# Mutations in a minibinder against phosphohistidine phosphatase SixA

The target is the bacterial phosphohistidine phosphatase SixA.

Target sequence: MARQLWLLRHAEAEPHGARADADRTLTARGERQAKTAGVALARLGVRFDAILSSPKSRARQTAEIAAAEWGSHERERLRIHAPLAGEFDATQARDAASEIAPDGRLLLVGHEPDLSRLIADLTGGQVDLKKGGLAAVRLEGLGGELALLGLGGELALLLRPRDLALIAGVPADGH

Starting binder sequence: MRPYPIPLFYRDDDGRQRAYYIYVDDDVDNDDAIEIIIEVIKAFINDAPPESVILDDDRVIFRRR

Backbone model:
Amino acid sequence: MARQLWLLRHAEAEPHGARADADRTLTARGERQAKTAGVALARLGVRFDAILSSPKSRARQTAEIAAAEWGSHERERLRIHAPLAGEFDATQARDAASEIAPDGRLLLVGHEPDLSRLIADLTGGQVDLKKGGLAAVRLEGLGGELALLGLGGELALLLRPRDLALIAGVPADGH
Amino acid sequence: MRPYPIPLFYRDDDGRQRAYYIYVDDDVDNDDAIEIIIEVIKAFINDAPPESVILDDDRVIFRRR
């Protein structure tokens, strides 16, 4: 199994102006989205060797709520990673991924447009990652065919919040 | 057959990345359909699609006997 990069966009947060941007917290709906993502990933049997979150409150809350569904062992792997706060790029993603085992999984919890741009840079895939949405990328080692195209990975999976709700066995959040 | 428009990506024998969507027979109830969807996704994220997964054009069809 190739090294995998998993990307979670923070869930729904309070509107701008409620607090300083970095301190905006999740709405009740955002908390449900984060929990739903956590339950869905647990049902998929996905375990992460490392979990890195943007320092912004909405991202940290998303990561904490999701990881609570995986037990204390996974919560201890959750760390704040300052570069995820903005302008996070493929070089920084590869550096973070180099710290895990060659067959390991890294979770990044962050923001748009950085995450969609990262997917495009790594895979050529053009995606619209929703709040509380999730993507997975297979990272390719040196000498692969993707390196001849200037790419470092392959998009594997894209899950919208309603897809995560389906997997988690809960109603899609329409309210 | 009911579509579940969750895109799964797999590299075909020609090296092209293809997008596939999960289809489940109409007579499968919702709880069984969710279990099928979970098993198909697990196979794709573990690079080991089970033999019961059929790739047909842009469709991933799961048939368990």

All structures and outcomes are computed rather than measured, with each effect judged by comparing predicted interfaces.

## Phenylalanine in place of Ile38

The first mutant carries phenylalanine in place of Ile38, in the binder's helix, and comes out far behind the starting design in the prediction. Isoleucine rests against the target's Arg43 and Ile167, whereas the mutant cannot be placed on the target with confidence. A rigid aromatic ring may be too bulky for this spot, although no reliable model is available to show it. The starting sequence remains the working design.

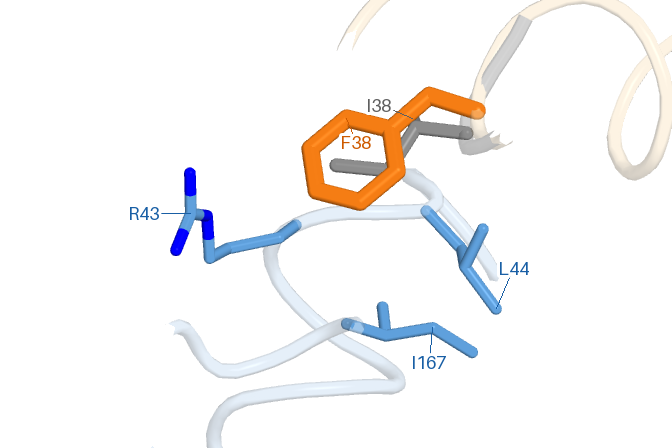
Phenylalanine (orange) in place of binder Ile38 (gray), with the target's Arg43, Leu44 and Ile167 in blue. The close-ups each come from a single predicted structure, whose polar contacts are dashed; some don't hold up in repeat predictions, and the text doesn't count them.

## Tyrosine in place of Pro49

Tyrosine in place of Pro49, in a binder loop, is expected to help. Neither residue makes a lasting contact with the target, and the salt bridge from binder Asp47 to target Arg138 drops out of this model, so the contacts do not explain the gain. One possibility is that the loop settles better without proline's constraint on the backbone. Tyr49 joins the working design.

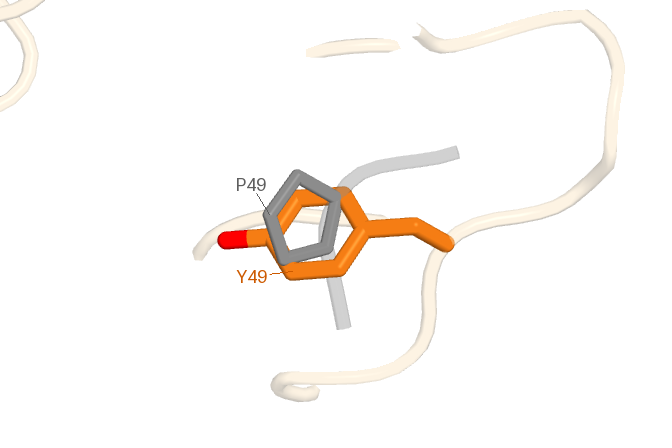
Tyrosine in place of binder Pro49, with no target residue near enough to be drawn.

## Tryptophan in place of Leu8

With tryptophan in place of Leu8, in the binder's second strand, the mutant falls far behind in the prediction. Leucine only grazes the target's Ala156 and Leu157. Tryptophan packs against Leu157, but binder Ile38 loses its contact with target Arg43. The large indole may gain its local contact at the cost of shifting the helix. Leu8 stays.

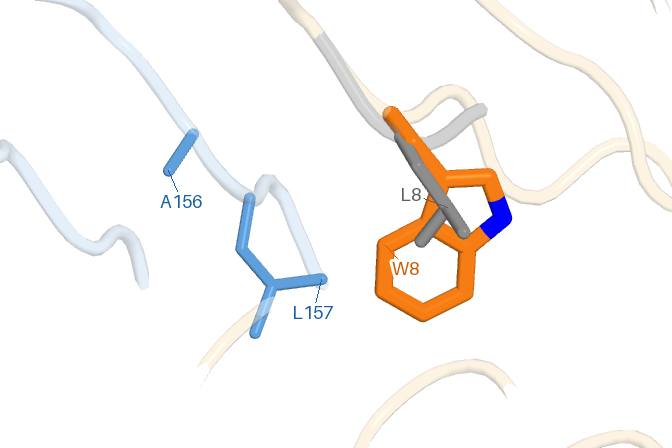
Tryptophan in place of binder Leu8, beside the target's Ala156 and Leu157.

## Lysine in place of Tyr10

Lysine in place of Tyr10, also in the binder's second strand, comes out ahead in the prediction. Tyrosine brushes the target's Glu154 and Leu155, and lysine keeps only a light touch on Glu154. A positive charge may suit that acidic neighbor, though no salt bridge appears.

The clearer changes lie elsewhere. Binder Pro7 gains a backbone-to-backbone hydrogen bond with target Leu158, and binder Ile45 gains packing against target Leu44 and Val46. In exchange, the binder's Ile6, Ile41 and Phe44 lose contact with the target's Leu159, Leu157 and Ala156, respectively. The benefit may therefore come from a change in how the whole binder sits. Lys10 is carried forward alongside Tyr49.

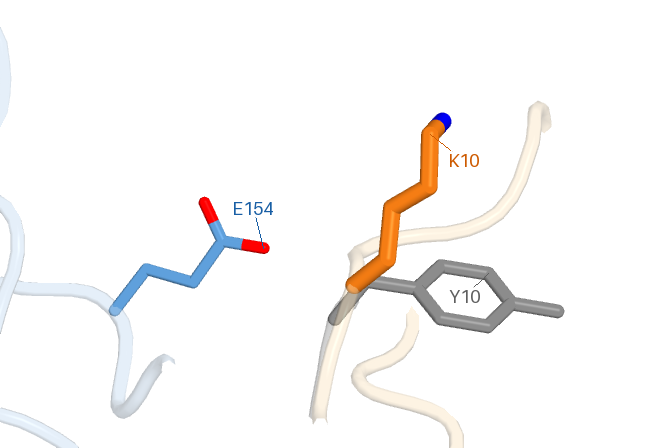
Lysine in place of binder Tyr10, shown with the target's Glu154.

## Histidine in place of Pro3

Histidine in place of Pro3, in the binder's first strand, leaves the prediction essentially unchanged. Neither side chain engages the target consistently. Binder Arg11 picks up a hydrogen bond to the backbone of target Thr123 and packs against target Leu146, but these additions bring no net advantage. The working design keeps Pro3.

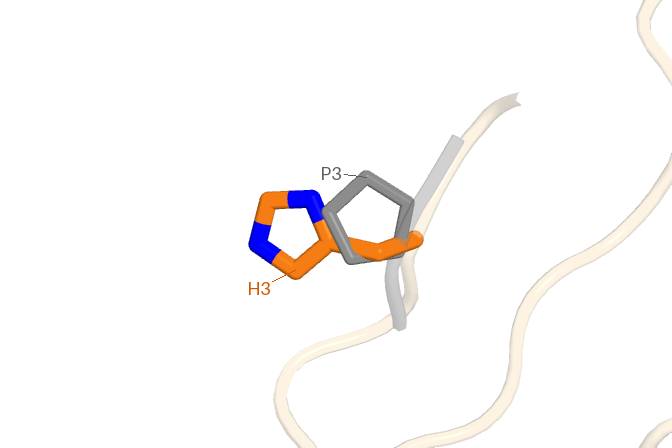
Histidine in place of binder Pro3, with no target residue within drawing distance.

## Aspartate in place of Asn46

The mutant with aspartate in place of Asn46, at the end of the binder's helix, comes out about level with the working design in the prediction. Asparagine's hydrogen bond to target Arg105 becomes a salt bridge, while binder Ile45 loses its packing against target Val46. A charge pair need not improve on a neutral hydrogen bond, since charged groups pay more to shed water, and here the lost packing may also offset any gain. Asn46 is retained.

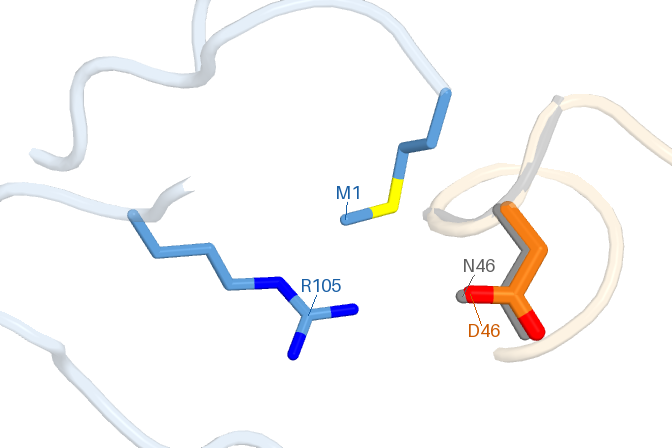
Aspartate in place of binder Asn46, near the target's Met1 and Arg105.

## Glutamate in place of Asp57

Glutamate in place of Asp57, in a binder loop, is expected to make little difference. The mutation keeps the negative charge and lengthens the side chain by one methylene group. Neither residue holds a contact with the target, which fits the neutral result. The mutation is not adopted.

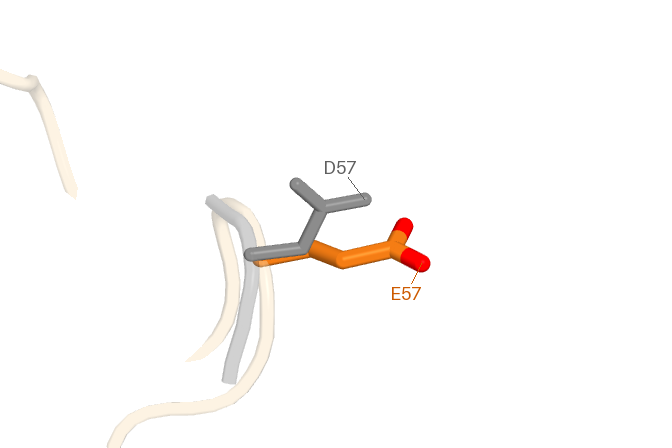
Glutamate in place of binder Asp57, with no target residue close enough to show.

## Methionine in place of Ile45

Methionine in place of Ile45, in the binder's helix, is expected to hurt. Isoleucine nestles among the target's Trp6, Leu44, Val46 and Leu157, and its backbone forms a hydrogen bond to target Gln4. Methionine preserves that bond but packs only against Trp6. Being hydrophobic is apparently not enough: the compact, branched isoleucine seems to fill this site better than a long, flexible chain. Ile45 stays.

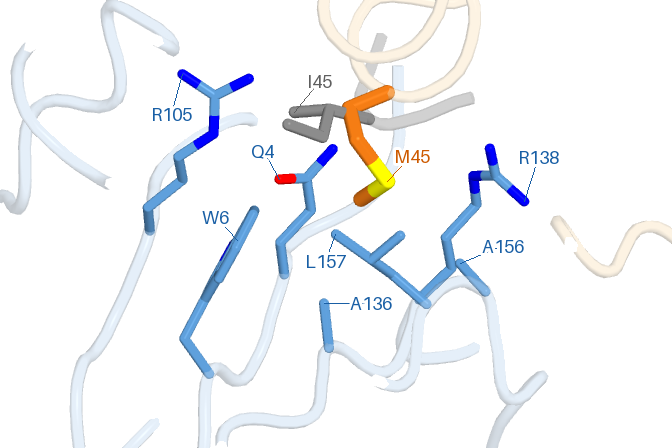
Methionine in place of binder Ile45, among the target's Gln4, Trp6, Arg105, Ala136, Arg138, Ala156 and Leu157.

## Lysine in place of Ile45

At the same helix position, lysine in place of Ile45 puts the mutant far behind in the prediction. The backbone bond to target Gln4 survives, as does packing against target Trp6 and Val46, but this position no longer packs against target Leu44 or Leu157. Lysine also brings a positive charge close to target Arg105.

Elsewhere, binder Pro7 loses its backbone bond to target Leu158, and new packing by binder Gln17 on target Leu155 and binder Ile41 on target Leu157 does not compensate. Lysine probably shares methionine's poor shape for the site and adds charge repulsion, which would account for the larger penalty. The working design is unchanged.

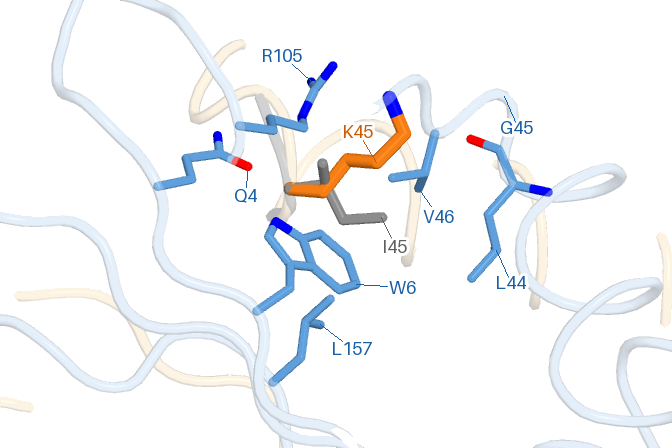
Lysine in place of binder Ile45, with the target's Gln4, Trp6, Leu44, Gly45, Val46, Arg105 and Leu157.

## Lysine in place of Ile6

Lysine in place of Ile6, in the loop between the binder's first two strands, comes out behind in the prediction. Isoleucine lies against target Asp163. Lysine might seem a natural partner for that acid, but in the model it lies against target Arg160, a residue of like charge.

Binder Tyr4 takes up contact with Asp163, while the hold on the target's strand loosens. Binder Pro7 and Gln17 lose their hydrogen bonds to the backbone of target Leu158 and Leu155, respectively, and binder Phe9 loses its packing on target Leu157. Both repulsion and disturbed strand pairing may contribute. Ile6 is kept.

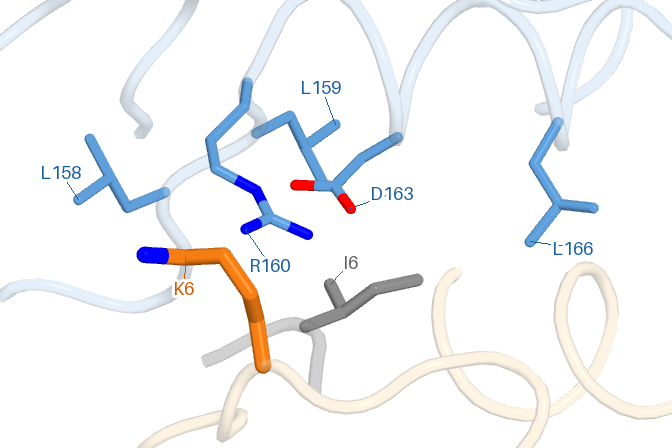
Lysine in place of binder Ile6, alongside the target's Leu158, Leu159, Arg160, Asp163 and Leu166.

## Phenylalanine in place of Ile34

Phenylalanine in place of Ile34, in the binder's helix, is expected to hurt badly. Isoleucine packs against target Leu166, and phenylalanine keeps that contact while also reaching target Ile167. The contacts alone do not account for the setback. The ring may fit awkwardly between the binder's helix and the target's, so that touching more surface does not mean fitting it better. Ile34 remains.

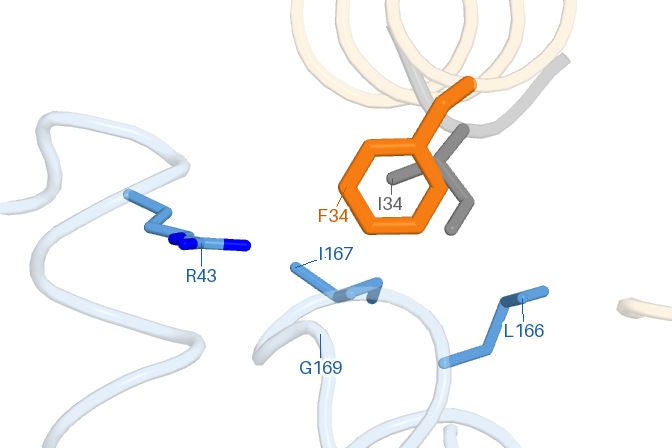
Phenylalanine in place of binder Ile34, with the target's Arg43, Leu166, Ile167 and Gly169.

## Methionine in place of Lys42

With methionine in place of Lys42, further along the binder's helix, the mutant trails the working design in the prediction. Lysine leans on target Leu44, and methionine reaches target Val46 as well. Binder Arg11 also gains contacts with target Thr123 and Leu146, and binder Asn46 gains a hydrogen bond to target Gln4.

However, binder Ile34 parts from target Leu166, binder Ile45 parts from target Leu44, and binder Gln17 loses its bond to the backbone of target Leu155. These established contacts appear to be worth more than the new ones. The working design keeps Lys42.

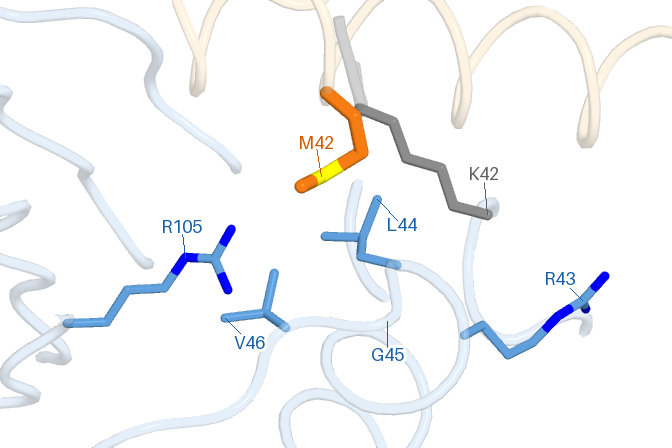
Methionine in place of binder Lys42, next to the target's Arg43, Leu44, Gly45, Val46 and Arg105.

## Glycine in place of Pro7

Glycine in place of Pro7, in the loop before the binder's second strand, is expected neither to help nor to hurt. Proline's packing against target Leu158 disappears, but the backbone hydrogen bond to that residue holds.

Other contacts are traded. The binder's Arg11, Gln17 and Ile41 gain contacts with the target's Thr123, Leu155 and Leu157, respectively, while binder Phe9 loses target Leu157 and binder Ile45 loses target Leu44 and Val46. The even result suggests that the proline ring's packing is dispensable. With nothing gained overall, Pro7 stays.

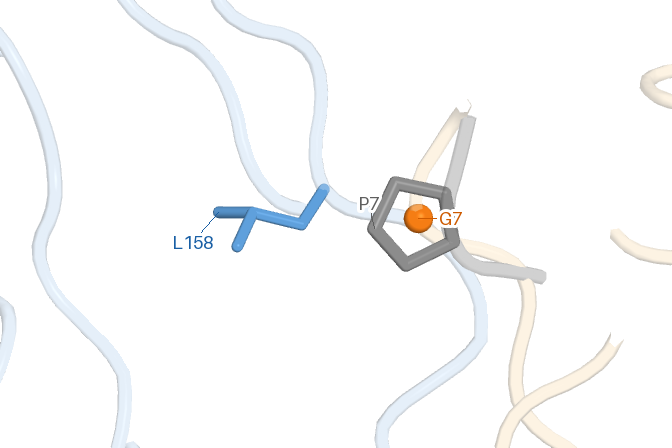
Glycine in place of binder Pro7, beside the target's Leu158.

## Histidine in place of Ile6

Histidine in place of Ile6, in the same binder loop, comes out far behind in the prediction. Like isoleucine, it rests on target Asp163, and binder Gln17 gains packing against target Leu155. Yet the backbone bond between binder Pro7 and target Leu158 is lost, as it is with lysine at position 6. Isoleucine may help position the loop for that bond, although the contacts do not show why histidine costs more than lysine. The mutation is set aside.

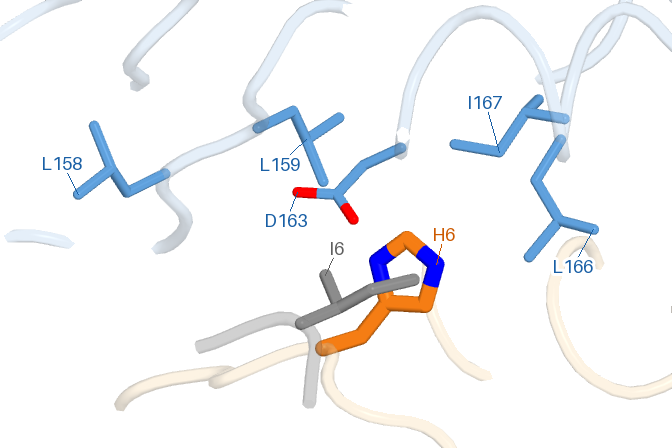
Histidine in place of binder Ile6, with the target's Leu158, Leu159, Asp163, Leu166 and Ile167.

## Isoleucine in place of Pro7

Isoleucine in place of Pro7, the neighboring loop residue, is expected to hurt. It keeps the backbone bond to target Leu158 without reproducing proline's packing there. Binder Arg11 gains a hydrogen bond to the backbone of target Thr123, and binder Ile45 loses contact with target Val46. Glycine shows these same changes without a penalty, so they do not explain the result. Perhaps a β-branched side chain suits the loop's conformation less well than either proline or glycine. Pro7 is retained.

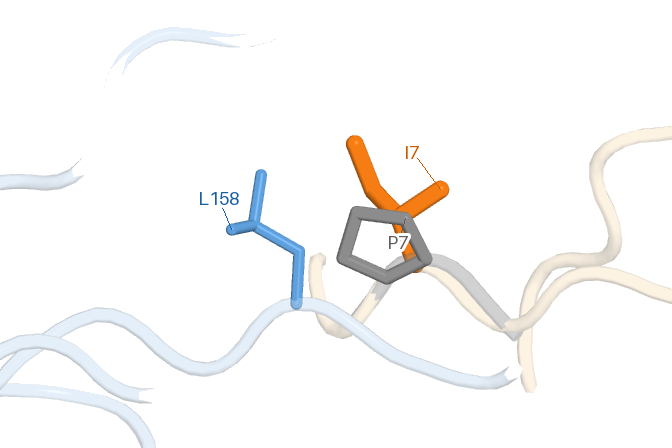
Isoleucine in place of binder Pro7, shown with the target's Leu158.

## Isoleucine in place of Asp47

The mutant with isoleucine in place of Asp47, in the loop after the binder's helix, falls behind in the prediction. In the current working design, aspartate packs against target Arg138 and once again forms a salt bridge with it. Isoleucine keeps the packing but cannot pair with the charge, and binder Ile45 loses contact with target Leu44 and Val46. Either loss could contribute to the outcome. Asp47 stays.

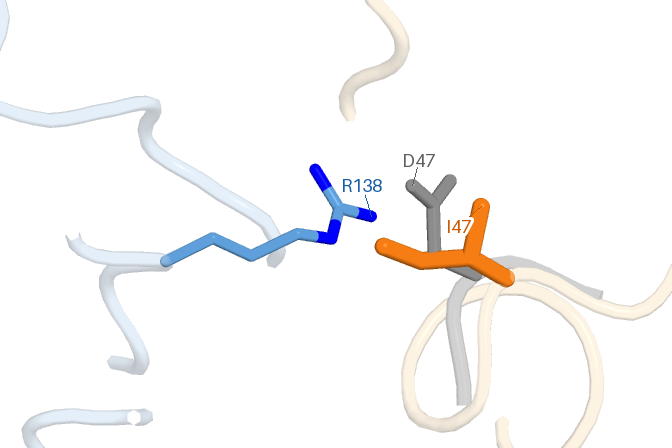
Isoleucine in place of binder Asp47, next to the target's Arg138.

## The design with tyrosine in place of Pro49 and lysine in place of Tyr10

The best design overall carries Tyr49 and Lys10. It comes out far ahead of the starting design in the prediction, and its interface is modelled with confidence.

Final binder sequence: MRPYPIPLFKRDDDGRQRAYYIYVDDDVDNDDAIEIIIEVIKAFINDAYPESVILDDDRVIFRRR

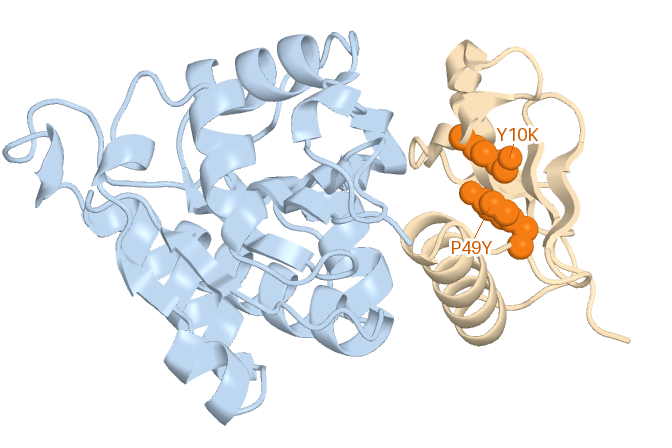
The whole final complex, with the target in pale blue, the binder in pale orange and the side chains of binder Lys10 and Tyr49 as orange spheres.

## What SixA wants from a binder

The predictions favor a helix that presents branched aliphatic side chains. Binder Ile34, Ile38 and Ile41 together cover the target's Leu44, Leu166 and Ile167, while binder Ile45 fits among target Trp6, Leu44, Val46 and Leu157. At binder position 42, lysine is preferred to methionine against target Leu44.

They also favor backbone pairing with the target's strand, from binder Pro7 to target Leu158 and from binder Phe9 to target Ala156. Phe9 adds hydrophobic packing along that strand, and binder Arg11 and Gln17 add hydrogen bonds to target Glu154 and Leu155. Nearby, binder Tyr4 rests on target Leu166, isoleucine is the best residue tried at position 6, and position 7 accepts proline or glycine.

Around this core, acidic or polar binder residues meet the target's arginines in the model: Glu35 pairs with Arg43, Asp47 with Arg138, and either asparagine or aspartate at position 46 with Arg105.

The predictions disfavor larger aromatic residues at binder positions 8, 34 and 38, methionine at 45, histidine at 6, isoleucine at 7 or 47, and lysine at 6 or 45, where it meets a target arginine. They favor leaving the packed core intact, with the gains coming from tyrosine at 49 and lysine at 10, positions that touch the target little or not at all.